Designing a minibinder against the chi subunit of DNA polymerase III

The chemical problem at this site was to cover exposed nonpolar side chains while accommodating the charged ones among them. The target, the chi subunit of DNA polymerase III from Pseudomonadota, presented leucines, prolines and aromatic rings interspersed with arginines, spread over helices, strands and loops. Shielding such a surface from water is generally favorable, provided that the shapes match and buried polar groups find partners.

The target sequence was: MARVQFYHNAENPLALACELAARAYASGRRVAVRVPGPAAARELDQLLWSFEPLLFVPHVMADAPLAARTPVVIGDAARTTRWPHAELLFNLADDIPPDFERFRMLVEIVGQSEAMKIPARARWAHYKQRELPLQAFDAVRREAL

The starting minibinder was: MIFNFEDLSIEPRLRMLRRALAFYREARRYSAGDSFRAHRYARIIRALERELRRLERDDDDDD

Predicted starting complex, target first:
Amino acid sequence: MARVQFYHNAENPLALACELAARAYASGRRVAVRVPGPAAARELDQLLWSFEPLLFVPHVMADAPLAARTPVVIGDAARTTRWPHAELLFNLADDIPPDFERFRMLVEIVGQSEAMKIPARARWAHYKQRELPLQAFDAVRREAL
Amino acid sequence: MIFNFEDLSIEPRLRMLRRALAFYREARRYSAGDSFRAHRYARIIRALERELRRLERDDDDDD
Repeated sequence: MARVQFYHNAENPLALACELAARAYASGRRVAVRVPGPAAARELDQLLWSFEPLLFVPHVMADAPLAARTPVVIGDAARTTRWPHAELLFNLADDIPPDFERFRMLVEIVGQSEAMKIPARARWAHYKQRELPLQAFDAVRREAL
Repeated sequence: MIFNFEDLSIEPRLRMLRRALAFYREARRYSAGDSFRAHRYARIIRALERELRRLERDDDDDD
């Protein structure tokens, strides 16, 4: 059964996703990163190459031949419906990820804009109604809710 | 929770770089028909080898 953790109010959601993915990789975990579209996927790819170059975090797109053997896999919500990983799913898109319960943990990453917050509140309510284990963390104030 | 991110040490860093190197060496094999991708992976491999040499030397040297 998946646990759900929200990192909300992030100043830069893709930069936070990059930081968390690198930390998860450093702890031996595999990460699927679900982004809202191809522009976000390209930006995350660039950030993973540049934010800490000495880490060399292995990452590919979800449709790449080595996806199942790659620690970090990026996919946009419109194209990626099945993932090779089952540990961590990071969601930066507006909708509930299909089959998210197969993952050990779903990490919701939500920015500061109302355009991101409004759909995120709906997802929170859905997870709460499903009685999933649910935690929230304010990325700016460094507080659990 | 799953994100205890303050645990990076010299040993995990070396281990991570060795794992990344192994990944990129294999990824290069899968890109034989795509010269752009093969060149990208070759550059990454060389950078990883340089950093691994530097870190392994720093265990007993002062650079």

Every structure and outcome here came from computation, and none from a binding experiment.

The binder began with an N-terminal loop, which lay against target L20, R23, L88 and M105. Its first helix reached from target Y25 and A26 across P58 to L66 and R69, and its second helix covered target W49, L54 and F56. In each round, a script made one or more replacements in the working design, meaning the best so far, and the variant was ranked against it.

Round 1. L48→Y, in the second helix, ranked worse. The leucine had rested against target F56, whereas the tyrosine variant could not be placed reliably on the target. A larger, rigid ring with a polar tip may have fitted poorly where an aliphatic side chain had sat. The leucine stayed.

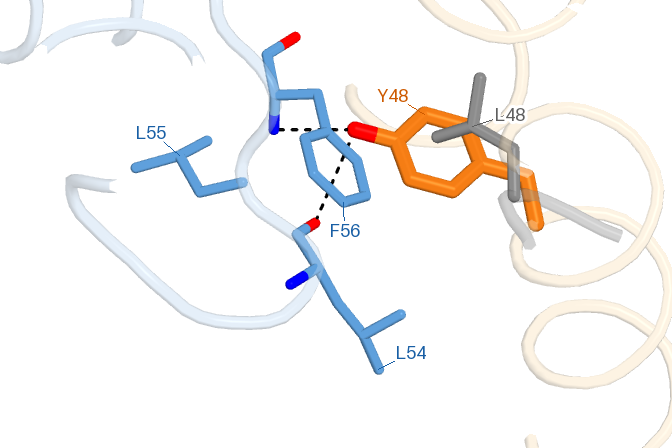
L48→Y beside target L54, L55 and F56, with the old side chain in gray, the new one in orange and target residues in blue. In every panel, a dashed line is a polar contact in that particular model; only those that persist from model to model count as bonds in the text.

Round 2. I2→L and F3→L, both in the N-terminal loop, left the ranking about level. Binder position 2 moved from target M105 to R23, and position 3 exchanged packing against target L88 for a backbone hydrogen bond to Y7. Binder Y30 also picked up target P65. The loop seemed able to trade contacts without net benefit, and neither replacement was kept.

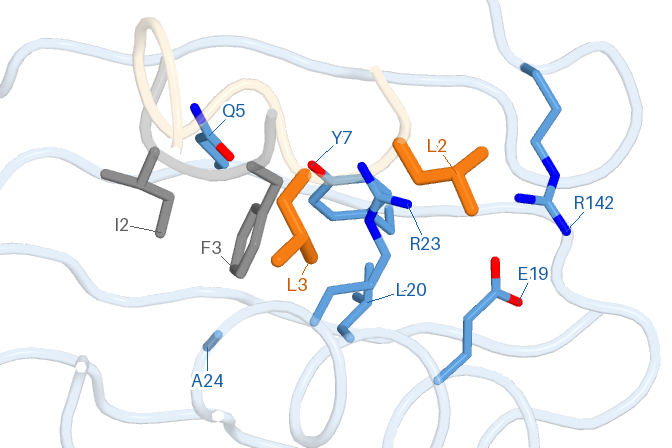
I2→L and F3→L with target Q5, Y7, E19, L20, R23, A24 and R142.

Round 3. With A20→W in the first helix, the design ranked far worse. The alanine had only grazed target Y25, F56 and P58, and with tryptophan no dependable binding arrangement emerged. Light contact need not mean spare room: the small methyl group probably let the helix lie close to the target, where an indole would not fit. Alanine was retained.

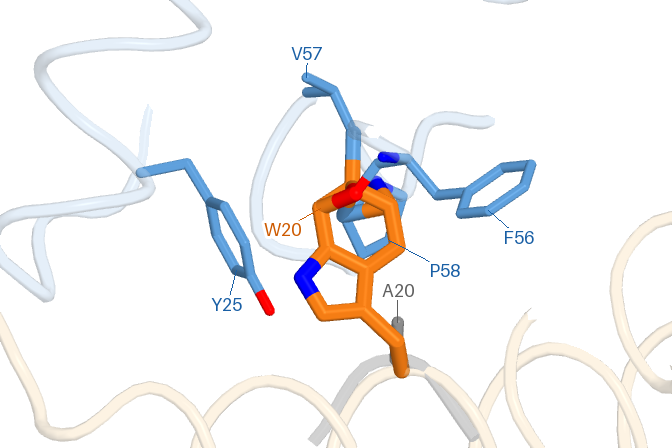
A20→W among target Y25, F56, V57 and P58.

Round 4. The second-helix replacement R40→Y ranked worse and was dropped. Arginine had formed a salt bridge with target D45 while lying against W49. The tyrosine variant's position on the target was uncertain. Tyrosine offers a ring for packing but lacks arginine's charge and flexible reach, and either loss could have mattered.

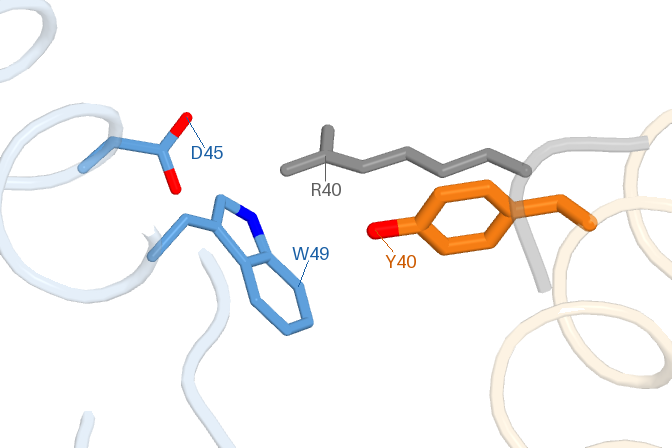
R40→Y next to target D45 and W49.

Round 5. L48→W ranked worse than the working design. The leucine's contact with target F56 gave way to a complex that could not be modelled with confidence. Together with round 1, this suggested that large aromatic side chains were a poor match for this part of the second helix. The starting design remained in place.

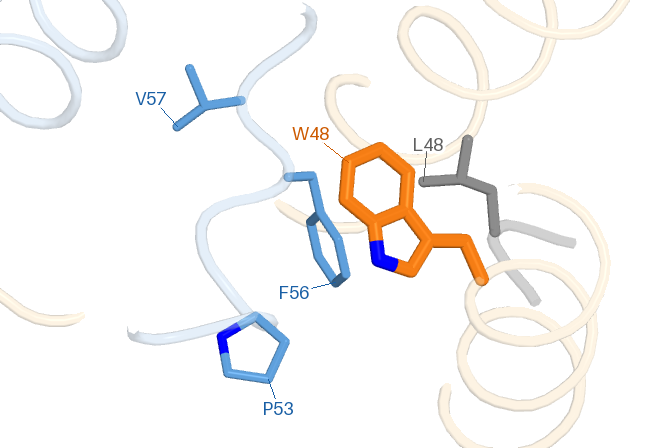
L48→W near target P53, F56 and V57.

Round 6. Three replacements, F5→W in the loop, L17→P in the first helix and I44→L in the second, together ranked worse. Binder F5 had touched target L20 and R23, binder L17 had met target L55 and F56, and binder I44 had covered target W49. The variant had no trustworthy placement and was discarded. Proline interrupts helical hydrogen bonding and was a natural suspect, but its effect was not isolated.

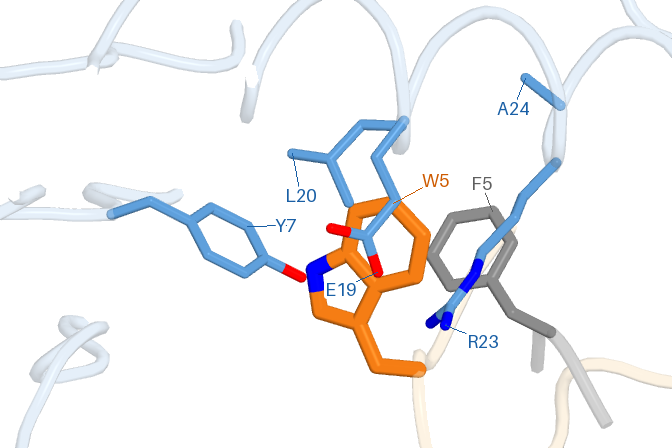
F5→W, with the variant laid onto the earlier design's pose, near target Y7, E19, L20, R23 and A24.

Round 7. N4→I in the loop and M16→I in the first helix ranked far better. The asparagine had made no lasting contact, while isoleucine packed against target Q5. Binder position 16 kept target Y25 and A26 but gave up L55. Elsewhere, binder R19 gained a hydrogen bond to the backbone of target Y25, and binder L17 left target F56. Added nonpolar surface in the loop or a less flexible side chain on the helix could have helped, though the credit could not be divided. Both replacements entered the working design.

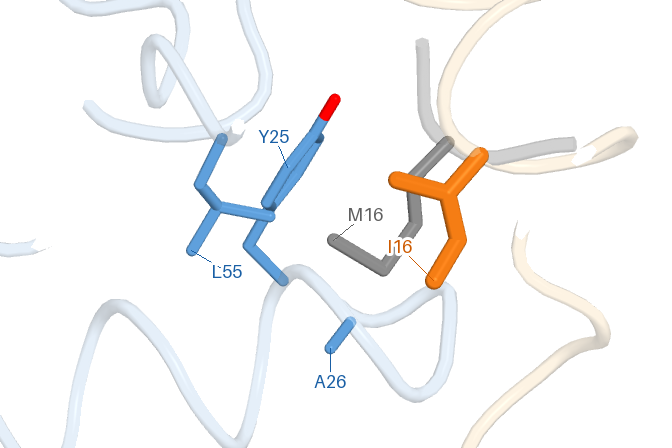
M16→I beside target Y25, A26 and L55.

Round 8. The combination of I4→G, I16→M and the first-helix replacement Y30→W ranked far worse. The old residues had contacted target Q5, the Y25 and A26 pair, and L66, respectively, and the new variant found no convincing fit. It removed both isoleucines from round 7, which plausibly contributed, although the bulkier ring at position 30 may also have done harm. None of the three was kept.

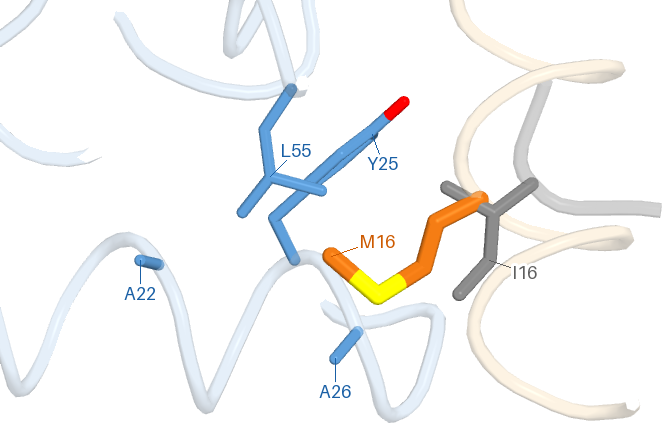
I16→M with target A22, Y25, A26 and L55.

Round 9. On its own, I2→G ranked better. The isoleucine had merely brushed target Y7, R23 and R142, whereas glycine made a backbone hydrogen bond to target Q5. Its neighbors gained too: binder F3 packed against target Y7 and A136, and binder I4 against target R23. Removing a poorly engaged side chain and freeing the backbone probably let the loop settle more closely. The glycine was carried forward.

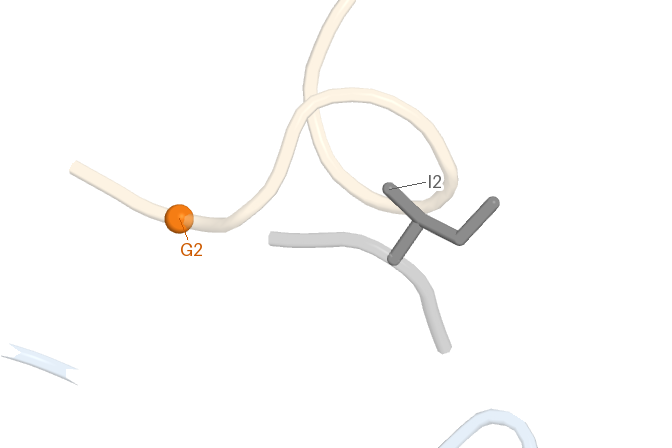
I2→G, with the old binder laid onto the new pose and no target residue near enough to be drawn.

Round 10. Pairing E11→D in the loop with F23→V in the first helix gave a design that ranked worse. Aspartate preserved the backbone-to-backbone hydrogen bond with target A26 and the contact with S27. Valine kept target P58 but touched P71 in place of T70. Binder F3, I16 and Y24 gained hydrogen bonds, while several loop contacts from round 9 disappeared. Loss of the aromatic ring seemed the likelier cause, but the replacements were not separated, and both were rejected.

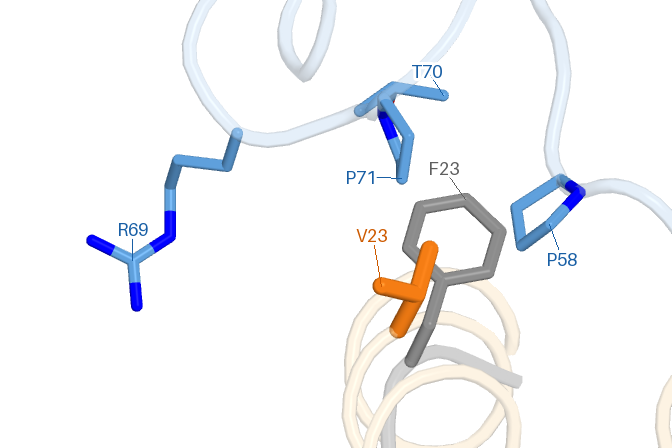
F23→V beside target P58, R69, T70 and P71.

Round 11. E11→P ranked worse. Glutamate had bonded through its backbone to that of target A26 and lain against S27, but proline only skimmed both. Binder I4 and F5 also lost contacts with target R23, and F5 with target L16, despite gains by binder L8, R19 and Y30. Proline has no amide hydrogen and restricts backbone angles, so it may have disrupted a pairing that both glutamate and aspartate allowed. Glutamate stayed.

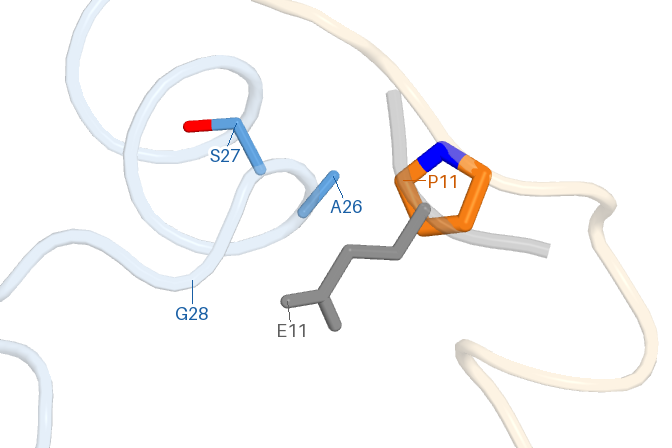
E11→P alongside target A26, S27 and G28.

Round 12. L8→F in the loop, F23→Y in the first helix and E51→Q in the second ranked better as a set. Binder F8 kept the leucine's backbone hydrogen bond to target R23 and its packing against A24, S27 and R29, and also reached target L88. Binder Y23 retained target P58 and T70, added R69 and P71, and hydrogen-bonded to T70. Binder Q51 stayed against target L54 and gained a hydrogen bond to its backbone, consistent with an amide's ability to donate one. Binder F5 lost its backbone bond to target R23. Each replacement added an interaction, so none could take sole credit, and all three joined the working design.

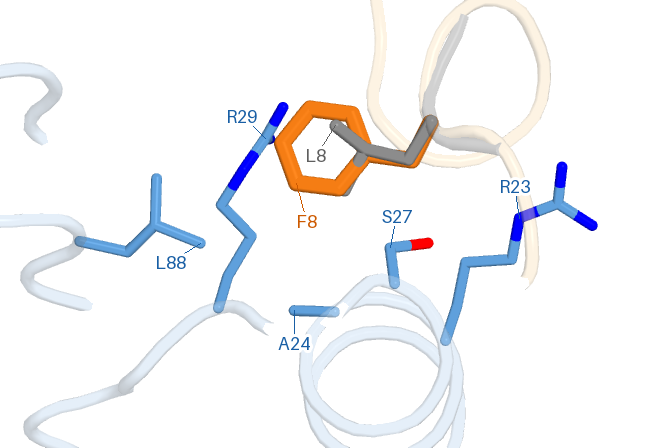
L8→F among target R23, A24, S27, R29 and L88.

Round 13. The single replacement Y23→K ranked far worse. Of the tyrosine's contacts with target P58, R69, T70 and P71, lysine kept only R69, and the binder sat differently on the target. A flexible, positive side chain beside an arginine was presumably a poor substitute for a broad ring against two prolines. Tyrosine was retained.

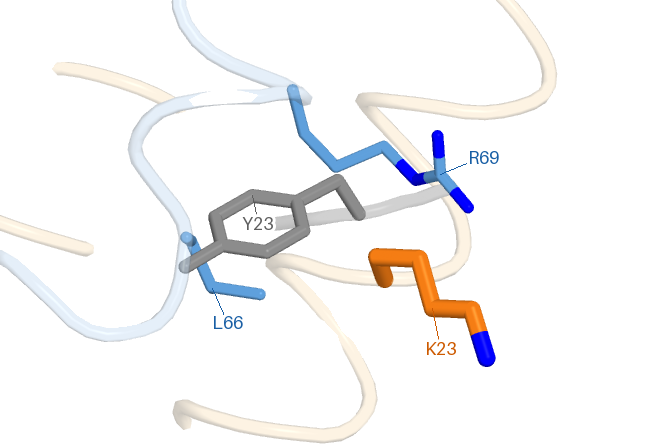
Y23→K, with the old binder laid onto the new pose, near target L66 and R69.

Round 14. L48→I made little difference to the ranking. Isoleucine met target F56 as leucine had. Binder L17 regained target F56 and binder Y24 bonded to the backbone of target V57, while binder Q51 lost its bond to target L54. Position 48 thus appeared to tolerate a change in branching more readily than a large ring. The working design kept leucine.

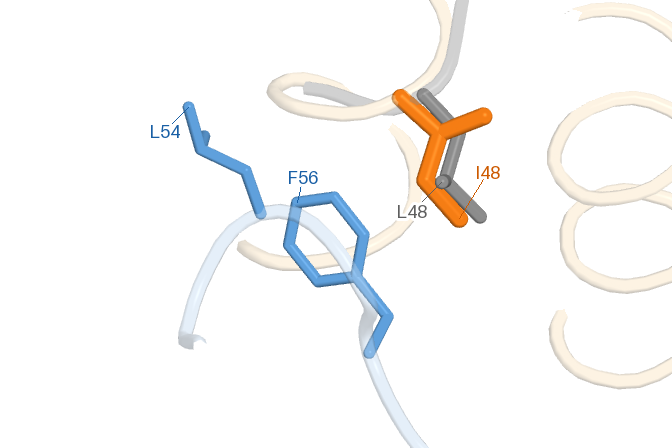
L48→I next to target L54 and F56.

Round 15. With Y24→V and E26→Q, both in the first helix, the design ranked worse. Tyrosine had spanned target W49, F56 and P58 and bonded to the F56 backbone, but valine reached only F56. Glutamine gave up the glutamate's salt bridge with target R69 and made only glancing contact. Binder A47 and L48 also came away from target F56, though a few contacts formed elsewhere. Either the lost ring or the lost charge could have explained the result, and the pair was set aside.

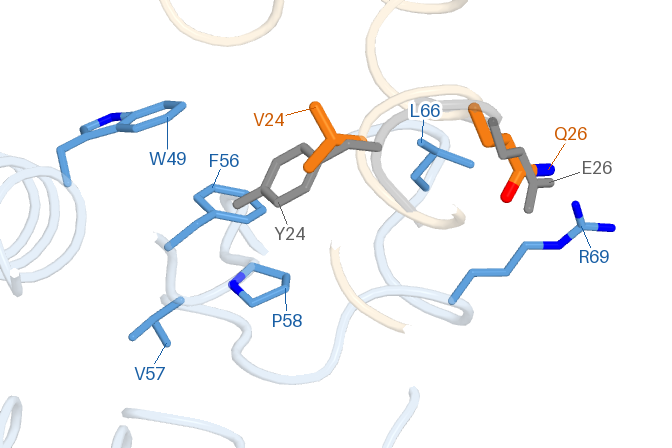
Y24→V and E26→Q with target W49, F56, V57, P58, L66 and R69.

Round 16. Y23→L together with Y30→W ranked far worse. Binder Y23 had filled the patch around target P58 and T70, and binder Y30 had leaned on target L66. Without them, the prediction did not settle on a reliable complex. The result fitted a preference for a ring at position 23, but tryptophan at position 30 had also been present in round 8 and remained a possible cause. Both tyrosines stayed.

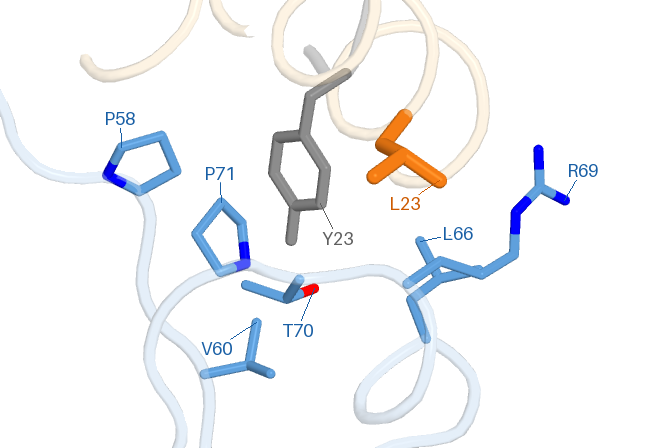
Y23→L near target P58, V60, L66, R69, T70 and P71.

Round 17. Y24→F ranked about the same. Phenylalanine still covered target W49, F56 and P58 but could not form the hydrogen bond to the F56 backbone, and binder Y41 gained contact with target W49. The hydroxyl therefore seemed dispensable as long as the ring remained. With no advantage, the replacement was not adopted.

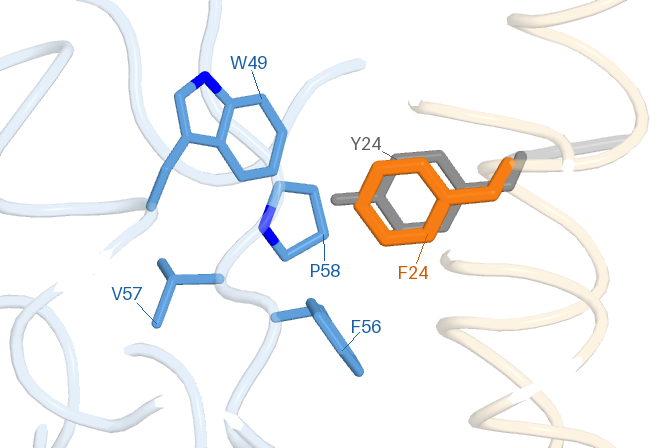
Y24→F beside target W49, F56, V57 and P58.

Round 18. A variant combining Y23→K, Y24→F and Y30→V ranked far worse and was not kept. The three tyrosines had covered the target from W49 across P58 to L66, and the variant's binding geometry was too uncertain to interpret. Lysine at position 23 had been very damaging alone, whereas phenylalanine at position 24 had been neutral, so the lysine was probably enough to explain the result. The valine's share was unknown.

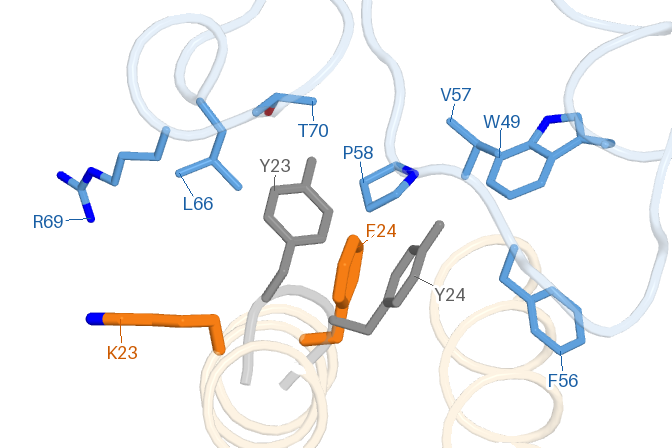
Y23→K and Y24→F, with the variant laid onto the earlier design's pose, near target W49, F56, V57, P58, L66, R69 and T70.

The best design overall was the one from round 12, carrying I2→G, N4→I, L8→F, M16→I, F23→Y and E51→Q. It ranked far better than the start, and its interface was predicted with confidence.

Its sequence was: MGFIFEDFSIEPRLRILRRALAYYREARRYSAGDSFRAHRYARIIRALERQLRRLERDDDDDD

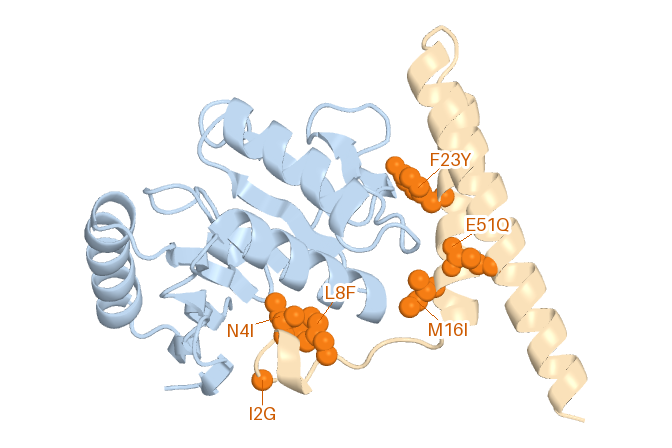
The whole final complex, with the target in pale blue, the binder in pale orange and side chains that differ from the start as orange spheres.

Overall, the predictions favored an N-terminal loop that combined nonpolar side chains with backbone hydrogen bonds. Glycine was preferred at binder position 2, followed by hydrophobic F3, I4, F5 and F8, which together covered target Y7, L20, L88, F90 and F137. Binder position 11 did best with a backbone able to pair with target A26.

On the first helix, the predictions favored isoleucine at position 16, tested only alongside other replacements, and a small residue at 20. They favored an aromatic ring at binder position 23 against target P58, T70 and P71, and either tyrosine or phenylalanine at binder position 24 against target W49 and F56. Binder E26 paired with target R69 and binder Y30 covered target L66, though neither was varied alone. On the second helix, binder R40 and I44 covered target W49, leucine or isoleucine at 48 suited target F56, and binder Q51 bonded to the backbone of target L54. The predictions argued against large rings at binder positions 20 and 48, tyrosine at 40, proline at 11 and lysine at 23.